Researcher: A phenylalanine sits in a loop at this site, among tyrosines and many arginines. The target is a DUF1273 domain-containing protein from an Oscillospiraceae bacterium, possibly just one domain of it.

Its sequence is: MTSKNILHTCCFIGRRKIEESEGLTLSIRQHIERLITEERVNTFLFGSRSDFDRLCLKTVSELQKQYPHIKRIYVRAEFPFIDDTYKAYLLRSYDETYYPEAILGTGRAVYIRRNRHMIDNSRFCIVYLDEASAPRNSGTRQAVAYAKAKGAITVNIAEA

The starting 64-residue minibinder is: QRKKLTKDEFYERLDELLDEFEEAFDYGNFSSSSPRRIARKFEELERKYGGNSEFFSFFIYLLQ

Predicted starting complex, target first:
């Protein structure tokens, strides 16, 4: 979907419940708006329904009113094919949705591979990883390590 | 008599279950029973909605 637009794409990685605060919300907004205005990001990838992803989606959706050219894309891990009713539900919150063909049939690995797919297609990653509380083998920790190894520009909002 | 879920309520519950299911996989915290218990919650959710859905079948596939 975004393969020709990697330089202008940001993905979000975070799966824990978060304690929303005005400070956290402002930090997320500030980082996203800088990406839009200074780095020319026009595409934002979301893979989960975690509290972090929901806060980021709300923030991008609000900024879309000011920057109507940006897109919100939901990258599915669970359902390769979806009916029209579910698709309509998703498109109330996202501009596009797709299932990465390469993760089909990978069983238990669909979540890790969906996250790696998003990272491979993004220059920027905004992540929420609380190093003190995250399990050593968590999918979020593995995805963040992957992003850093691939040279994606990564911002960990949990450390702000 | 039980209250039937609206489509919006169904999808909101589905979103919550999908997040719970992925978390059980991702934190190395899945025993064989945790993902199976969550899949049974999907089956109950589909039954309360009153329609056929392939969501439960897909989660069974993932557990293989």
């Amino acid at each position: 979907m975004t393969s020709k637009n990697i330089l202008h794409t940001c993905c979000f990685i975070g799966r824990r419940k978060i304690e929303e605060s005005e400070g956290l919300t402002l930090s997320i907004r500030q980082h996203i708006e800088r990406l839009i205005t200074e780095e020319r990001v026009n595409t934002f990838l979301f893979g989960s329904r975690s509290d972090f992803d929901r806060l980021c989606l709300k923030t991008v959706s609000e900024l879309q009113k000011q920057y109507p050219h940006i897109k919100r894309i939901y990258v599915r891990a669970e359902f390769p094919f979806i009916d029209d009713t579910y698709k309509a539900y998703l498109l109330r919150s996202y501009d596009e949705t797709y299932y990465p063909e390469a993760i089909l049939g990978t069983g238990r690995a669909v979540y890790i591979r969906r996250n790696r797919h998003m990272i491979d297609n993004s220059r920027f990653c905004i992540v929420y990883l609380d190093e003190a509380s995250a399990p050593r083998n968590s999918g979020t920790r593995q995805a963040v390590a992957y992003a850093k190894a691939k040279g994606a520009i990564t911002v960990n909002i949990a450390e702000a | 008599q039980r209250k039937k879920l609206t489509k919006d309520e169904f999808y909101e519950r589905l979103d919550e279950l999908l997040d719970e299911f992925e978390e059980a996989f991702d934190y190395g915290n899945f025993s064989s029973s945790s993902p199976r218990r969550i899949a049974r919650k999907f089956e109950e959710l589909e039954r309360k909605y009153g329609g056929n859905s392939e969501f439960f079948s897909f989660f069974i596939y993932l557990l293989q």

Modeller: That is target Phe79, which the binder meets with its first and third helices. All structures and binding outcomes here are computed, not measured.

Researcher: What does Asp19→Ser/Glu22→His/Glu23→Gln/Phe55→Tyr do to the binder?

Modeller: It is predicted to be harmful. In helix 1, Glu22 and Glu23 give up salt bridges to target Arg114 and Arg16, and position 19 leaves target Arg49. Removing acids beside so many arginines may be costly, though no mutation is isolated.

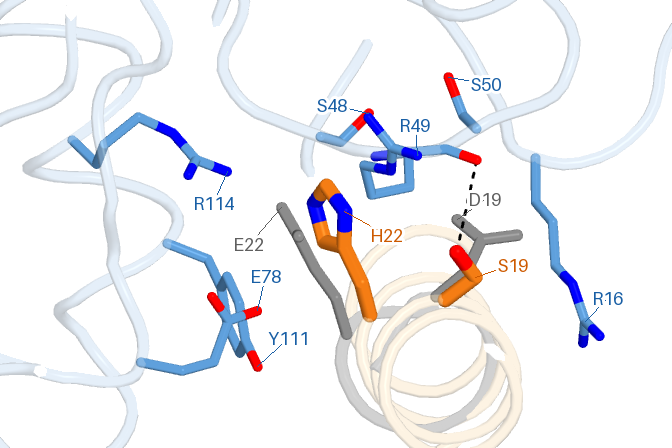
Glu22→His and Asp19→Ser near target Arg16, Arg49 and Arg114, with old side chains gray, new ones orange and target residues blue. The close-ups each come from a single predicted structure, whose polar contacts are dashed; only those that persist from model to model count as bonds in the text.

Researcher: And Asp19→Tyr/Asp26→Tyr?

Modeller: This variant is inferior by the score. Tyr19 adds contact with target Ser50, while Tyr26 reaches target Tyr111 and hydrogen-bonds to Asn115. These gains may not repay the loss of negative charge, and binder Phe59 also slips off target Phe79.

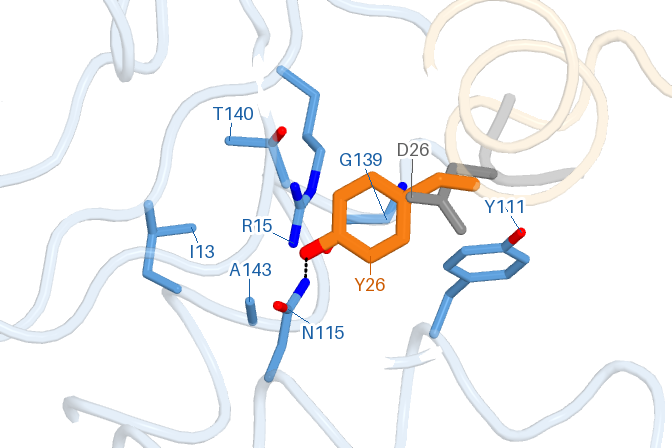
Asp26→Tyr with target Tyr111, Asn115 and Gly139.

Researcher: How does Lys7→Asp/Tyr11→Phe/Asp19→Glu/Phe58→Gln fare?

Modeller: It is predicted to be helpful and becomes the parent sequence. Asp7, Phe11 and Glu19 keep their predecessors' partners, with Phe11 against target Thr85, Tyr86 and Tyr89. In helix 3, Gln58 stays on target Phe79 and hydrogen-bonds to the Phe81 backbone. The more negative charge may also suit this basic site, but the credit cannot be divided.

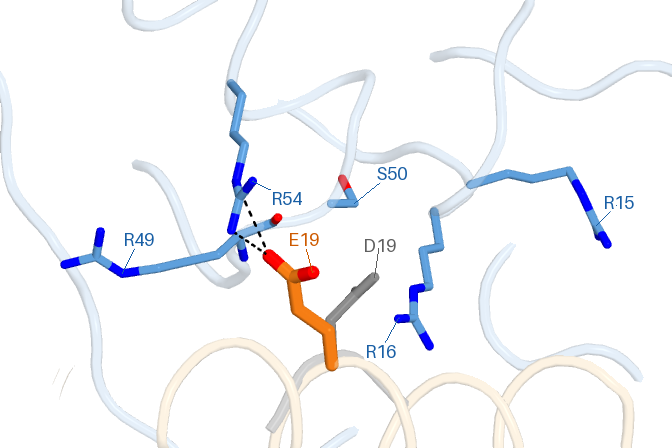
Asp19→Glu among target Arg16, Arg49 and Ser50.

Researcher: What about Glu22→Phe/Glu23→Arg/Tyr27→Phe/Gln58→Leu?

Modeller: By the score it is far inferior. The binder has no reliable placement, so its new contacts are unknown. Arg23 would put a positive charge where glutamate pairs with target Arg16, and the other mutations remove groups that bond to target Arg114, Arg15 and the Phe81 backbone. Any of these could contribute.

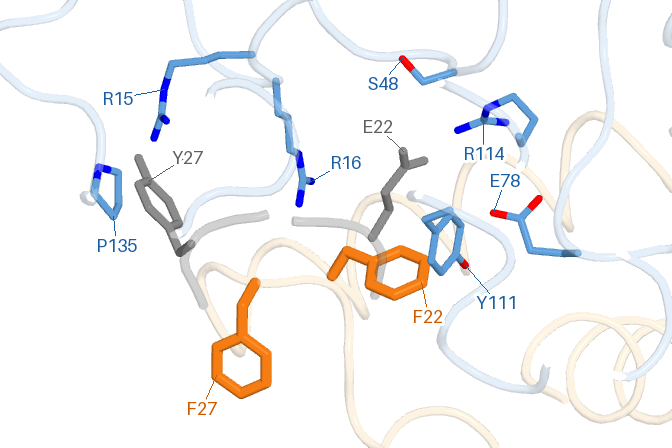
Tyr27→Phe and Glu22→Phe laid onto the earlier pose, near target Arg15, Tyr111 and Arg114.

Researcher: What comes of Asp8→Asn/Leu14→Met/Glu22→Tyr?

Modeller: It is predicted to be harmless, with no clear gain, so the parent sequence stays. Asn8 holds target Arg92 by a hydrogen bond in place of a salt bridge, and Met14 keeps leucine's partners. Tyr22 trades the bridge to target Arg114 for a hydrogen bond to Asn115 and removes a charge clash with Glu78. These effects may cancel.

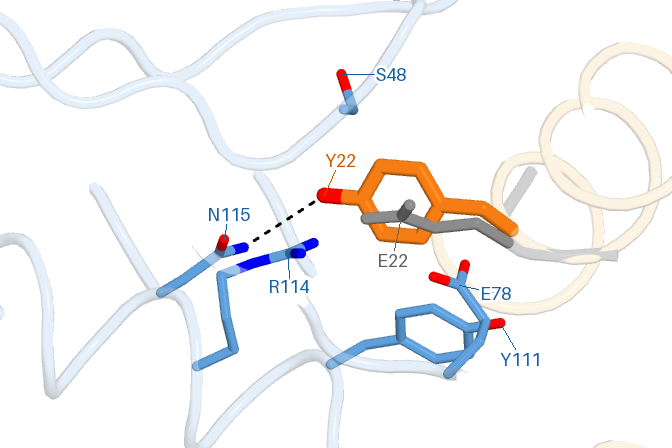
Glu22→Tyr with target Glu78, Tyr111, Arg114 and Asn115.

Researcher: And Glu16→Asp/Leu18→Phe?

Modeller: The score is about level. Binder Asp16 only grazes target Arg54, and Phe18 lies against target Glu78 and Phe79 as leucine does. The larger ring finds no new partner.

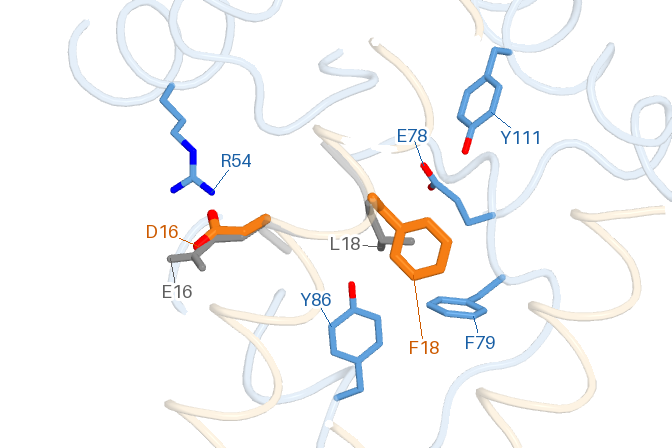
Leu18→Phe and Glu16→Asp near target Arg54, Glu78 and Phe79.

Researcher: What happens with Phe25→Val/Ser33→Lys?

Modeller: This pair is superior by the score and is carried forward. Val25 still meets target Arg108 and Tyr111, while Lys33, in a loop, has no steady partner. Binder Leu62 gains a backbone hydrogen bond to target Arg108, so perhaps the smaller valine lets helix 3 settle closer.

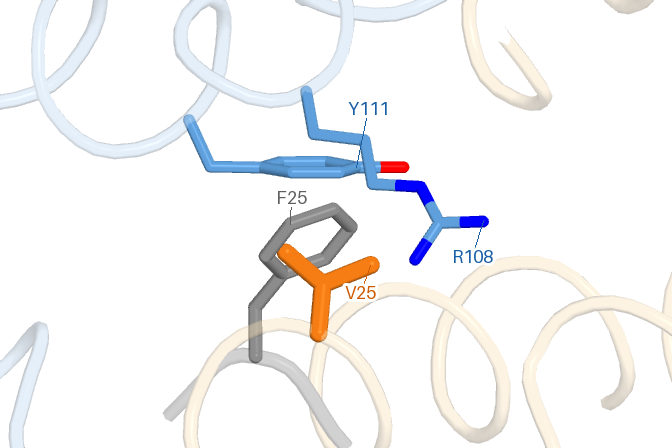
Phe25→Val beside target Arg108 and Tyr111.

Researcher: How about Glu20→Asp/Gln58→Ala?

Modeller: The prediction is that they are harmless, though no better. Ala58 loses glutamine's hold on target Phe79, Pro80 and Phe81, and position 20 loses a faint touch on target Arg16. Binder Phe56 now reaches target Phe79 and Tyr86, which may compensate.

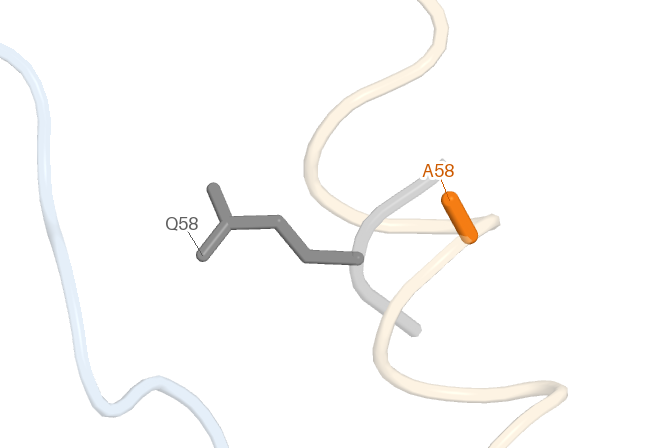
Gln58→Ala, with the old binder laid onto the new pose and no target residue near enough to draw.

Researcher: What does Leu18→Ser/Glu22→Met/Phe42→Val give?

Modeller: A variant predicted to be helpful, and the new parent sequence. Met22 keeps contact with target Tyr111 and sheds both the Arg114 bridge and the repulsion from Glu78. Ser18 only brushes target Glu78 and Phe79, and Val42, in helix 2, leaves Phe79. Meanwhile binder Asp15 gains a salt bridge to target Arg54, and Leu63 reaches target Arg108. The combination may seat better, but charge relief alone is not established, since the variants with His22 and Tyr22 bring no gain.

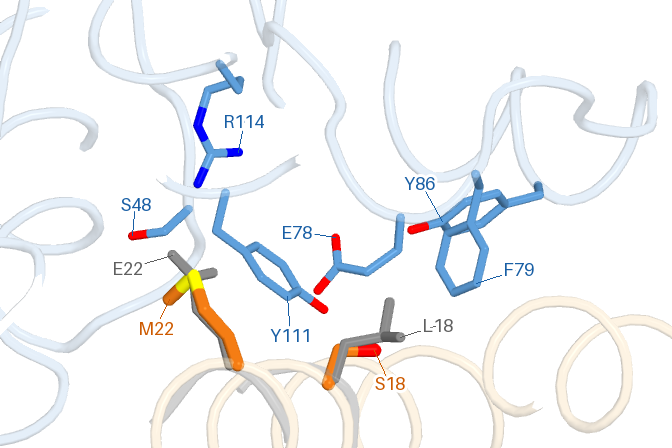
Glu22→Met and Leu18→Ser with target Glu78, Phe79, Tyr111 and Arg114.

Researcher: And Asp8→Ala/Leu62→Gly?

Modeller: That is predicted to be very harmful. Ala8 cannot pair with target Arg92. Gly62 keeps the backbone bond to target Arg108 but has no side chain to cover Glu78 and Val110, and glycine may loosen the helix end. Either loss could matter.

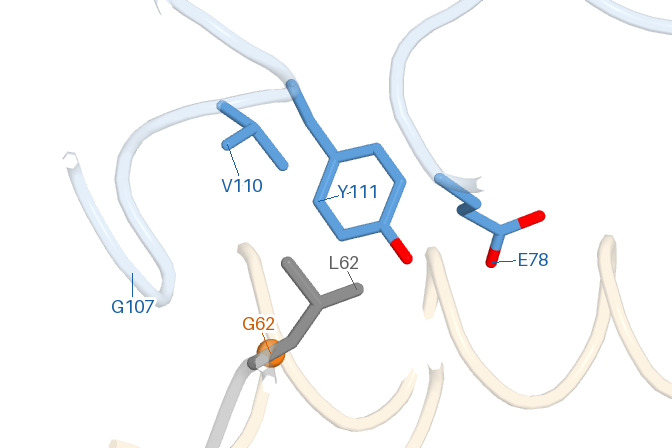
Leu62→Gly near target Glu78 and Val110.

Researcher: What about Phe21→Tyr/Val25→Gln/Leu63→Asn?

Modeller: The score marks it as inferior. Tyr21 and Gln25 keep the same partners, but Asn63 hardly reaches target Arg108, and binder Asp15 loses target Arg54 and its packing on Tyr89. Polar groups may suit the patch around target Arg108 and Tyr111 less well than hydrocarbon does.

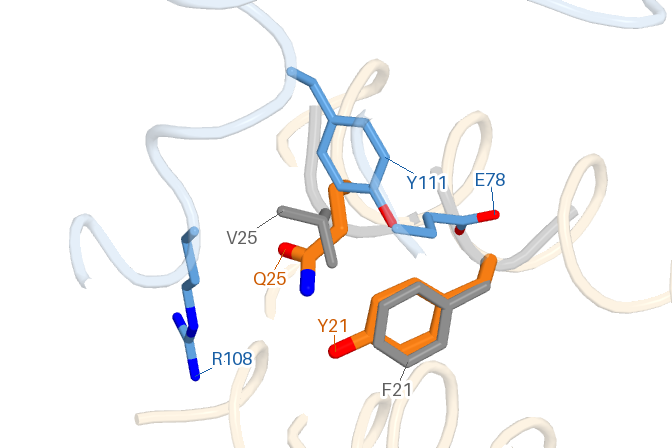
Val25→Gln and Phe21→Tyr with target Glu78, Arg108 and Tyr111.

Researcher: How does Asp8→Glu/Glu12→Val/Phe21→Met compare?

Modeller: It is predicted to be harmless, and the parent sequence is unchanged. Glu8 preserves the salt bridge to target Arg92, and position 12 remains at the fringe of target Tyr89. Met21 has less contact with target Tyr111, perhaps offset by binder Leu14 regaining target Tyr86.

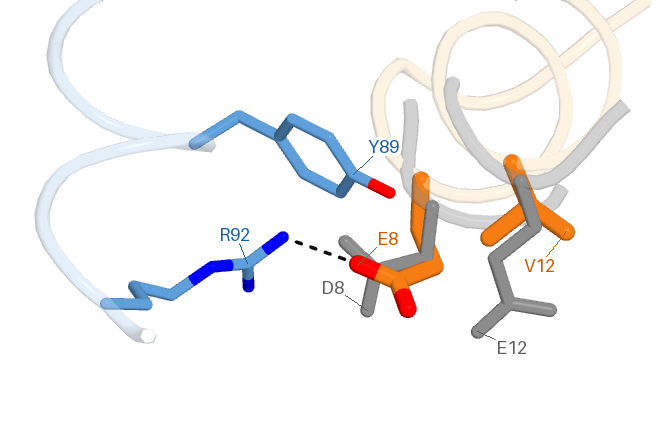
Asp8→Glu and Glu12→Val beside target Tyr89 and Arg92.

Researcher: And Glu20→Trp/Val25→Trp/Glu54→Asn?

Modeller: This one is far inferior by the score. Trp20 rests on target Arg16, Trp25 on Arg108 and Tyr111, and Asn54 skims target Phe81. However, binder Phe59 and Leu63 lose target Glu78 and Arg108, respectively. Bulk at 25 may crowd out helix 3, consistent with the gain when valine replaces phenylalanine.

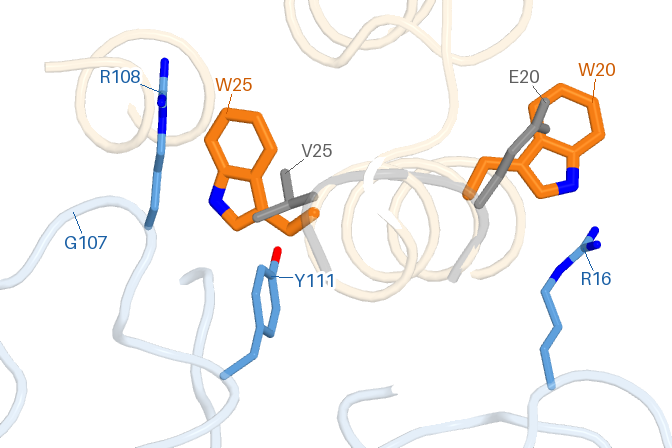
Val25→Trp and Glu20→Trp with target Arg16, Arg108 and Tyr111.

Researcher: What follows from Glu20→Val/Tyr49→Arg/Gln58→Met/Leu62→Phe?

Modeller: Together they are predicted to be harmful. Val20 stays marginal, while binder positions 49 and 58 lose target Thr85 and Phe79. Phe62 gives up leucine's packing and backbone bond, only grazing target Gly107. Since the variant with Ala58 is tolerated, a poorly fitting ring at 62 is the likelier cause.

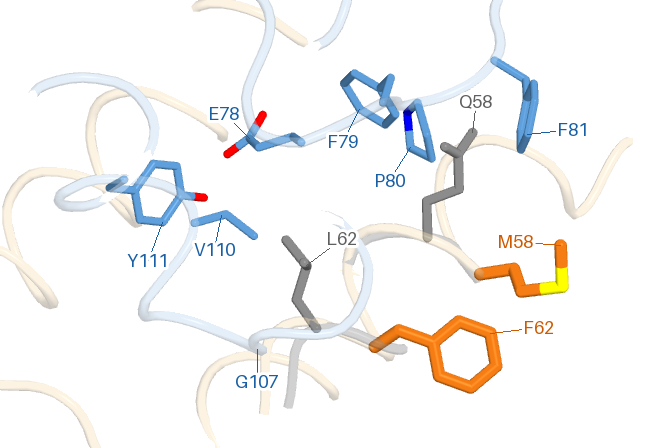
Leu62→Phe and Gln58→Met near target Glu78, Phe79, Gly107 and Val110.

Researcher: And Glu12→Ala/Glu20→Ile?

Modeller: Neither superior nor inferior by the score. Ala12 remains at the edge of target Tyr89, and Ile20 makes fuller contact with target Arg16 without evident benefit. Both positions look peripheral.

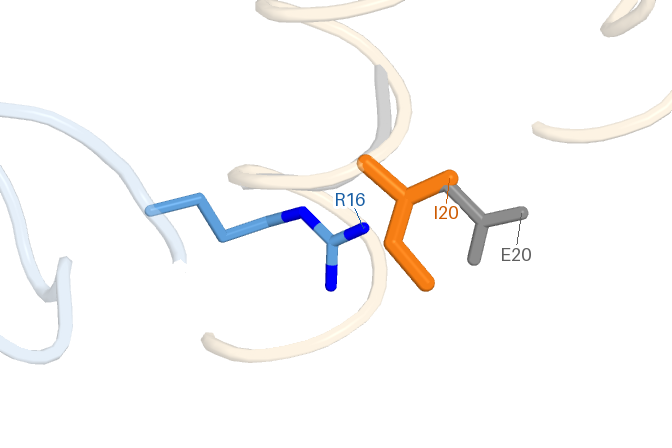
Glu20→Ile beside target Arg16.

Researcher: What about Glu19→Leu/Phe21→Trp/Tyr27→Met/Leu62→Asn?

Modeller: The variant is predicted to be strongly harmful. Leu19 keeps target Ser50 but loses Arg16 and Arg49. Trp21 stays on target Tyr111, and Met27 shifts from target Pro135 and Ser138 to Arg136. Asn62 swaps leucine's contacts for a hydrogen bond to the target Glu78 backbone. The losses at 19 and 62 echo other inferior variants, though neither is isolated.

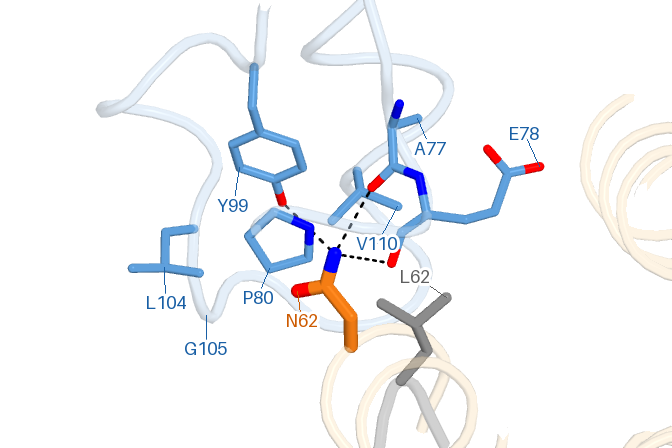
Leu62→Asn with target Glu78 and Val110.

Researcher: Which design is best overall?

Modeller: The parent sequence carrying Lys7→Asp/Tyr11→Phe/Leu18→Ser/Asp19→Glu/Glu22→Met/Phe25→Val/Ser33→Lys/Phe42→Val/Phe58→Gln. It is far superior to the start by the score, and its predicted interface is confident.

Its sequence is: QRKKLTDDEFFERLDELSEEFMEAVDYGNFSSKSPRRIARKVEELERKYGGNSEFFSQFIYLLQ

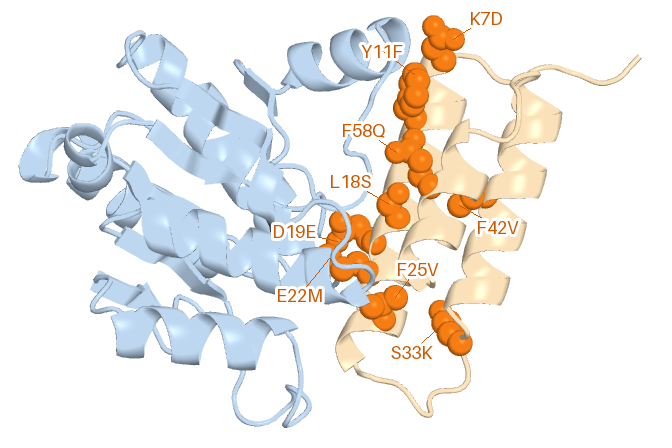
The final complex, with the target pale blue, the binder pale orange and side chains that differ from the start as orange spheres.

Researcher: So what does this target want from a binder?

Modeller: The predictions favor acids along helix 1 facing the target's arginines: Asp8 or Glu8 at Arg92, Asp15 at Arg49 and Arg54, Glu19 near Arg16 and Arg49, and Glu23 at Arg16. Binder Asp26 adds a hydrogen bond to the target Gly139 backbone.

They also favor nonpolar cover for the target's rings. Binder Phe11 lies on Tyr86 and Tyr89, binder Leu14, Phe55 and Phe59 gather around Phe79, and binder Phe21, Met22 and the compact Val25 meet Tyr111. At the end of helix 3, Leu62 fits against target Glu78 and Val110, with Leu63 on Arg108. Binder positions 12, 16 and 20 appear more forgiving.

Because the mutations come in groups, the cautions are inferences: avoid removing the acids at 19 and 23, placing a bulky ring at 25, or replacing Leu62 with glycine, asparagine or phenylalanine.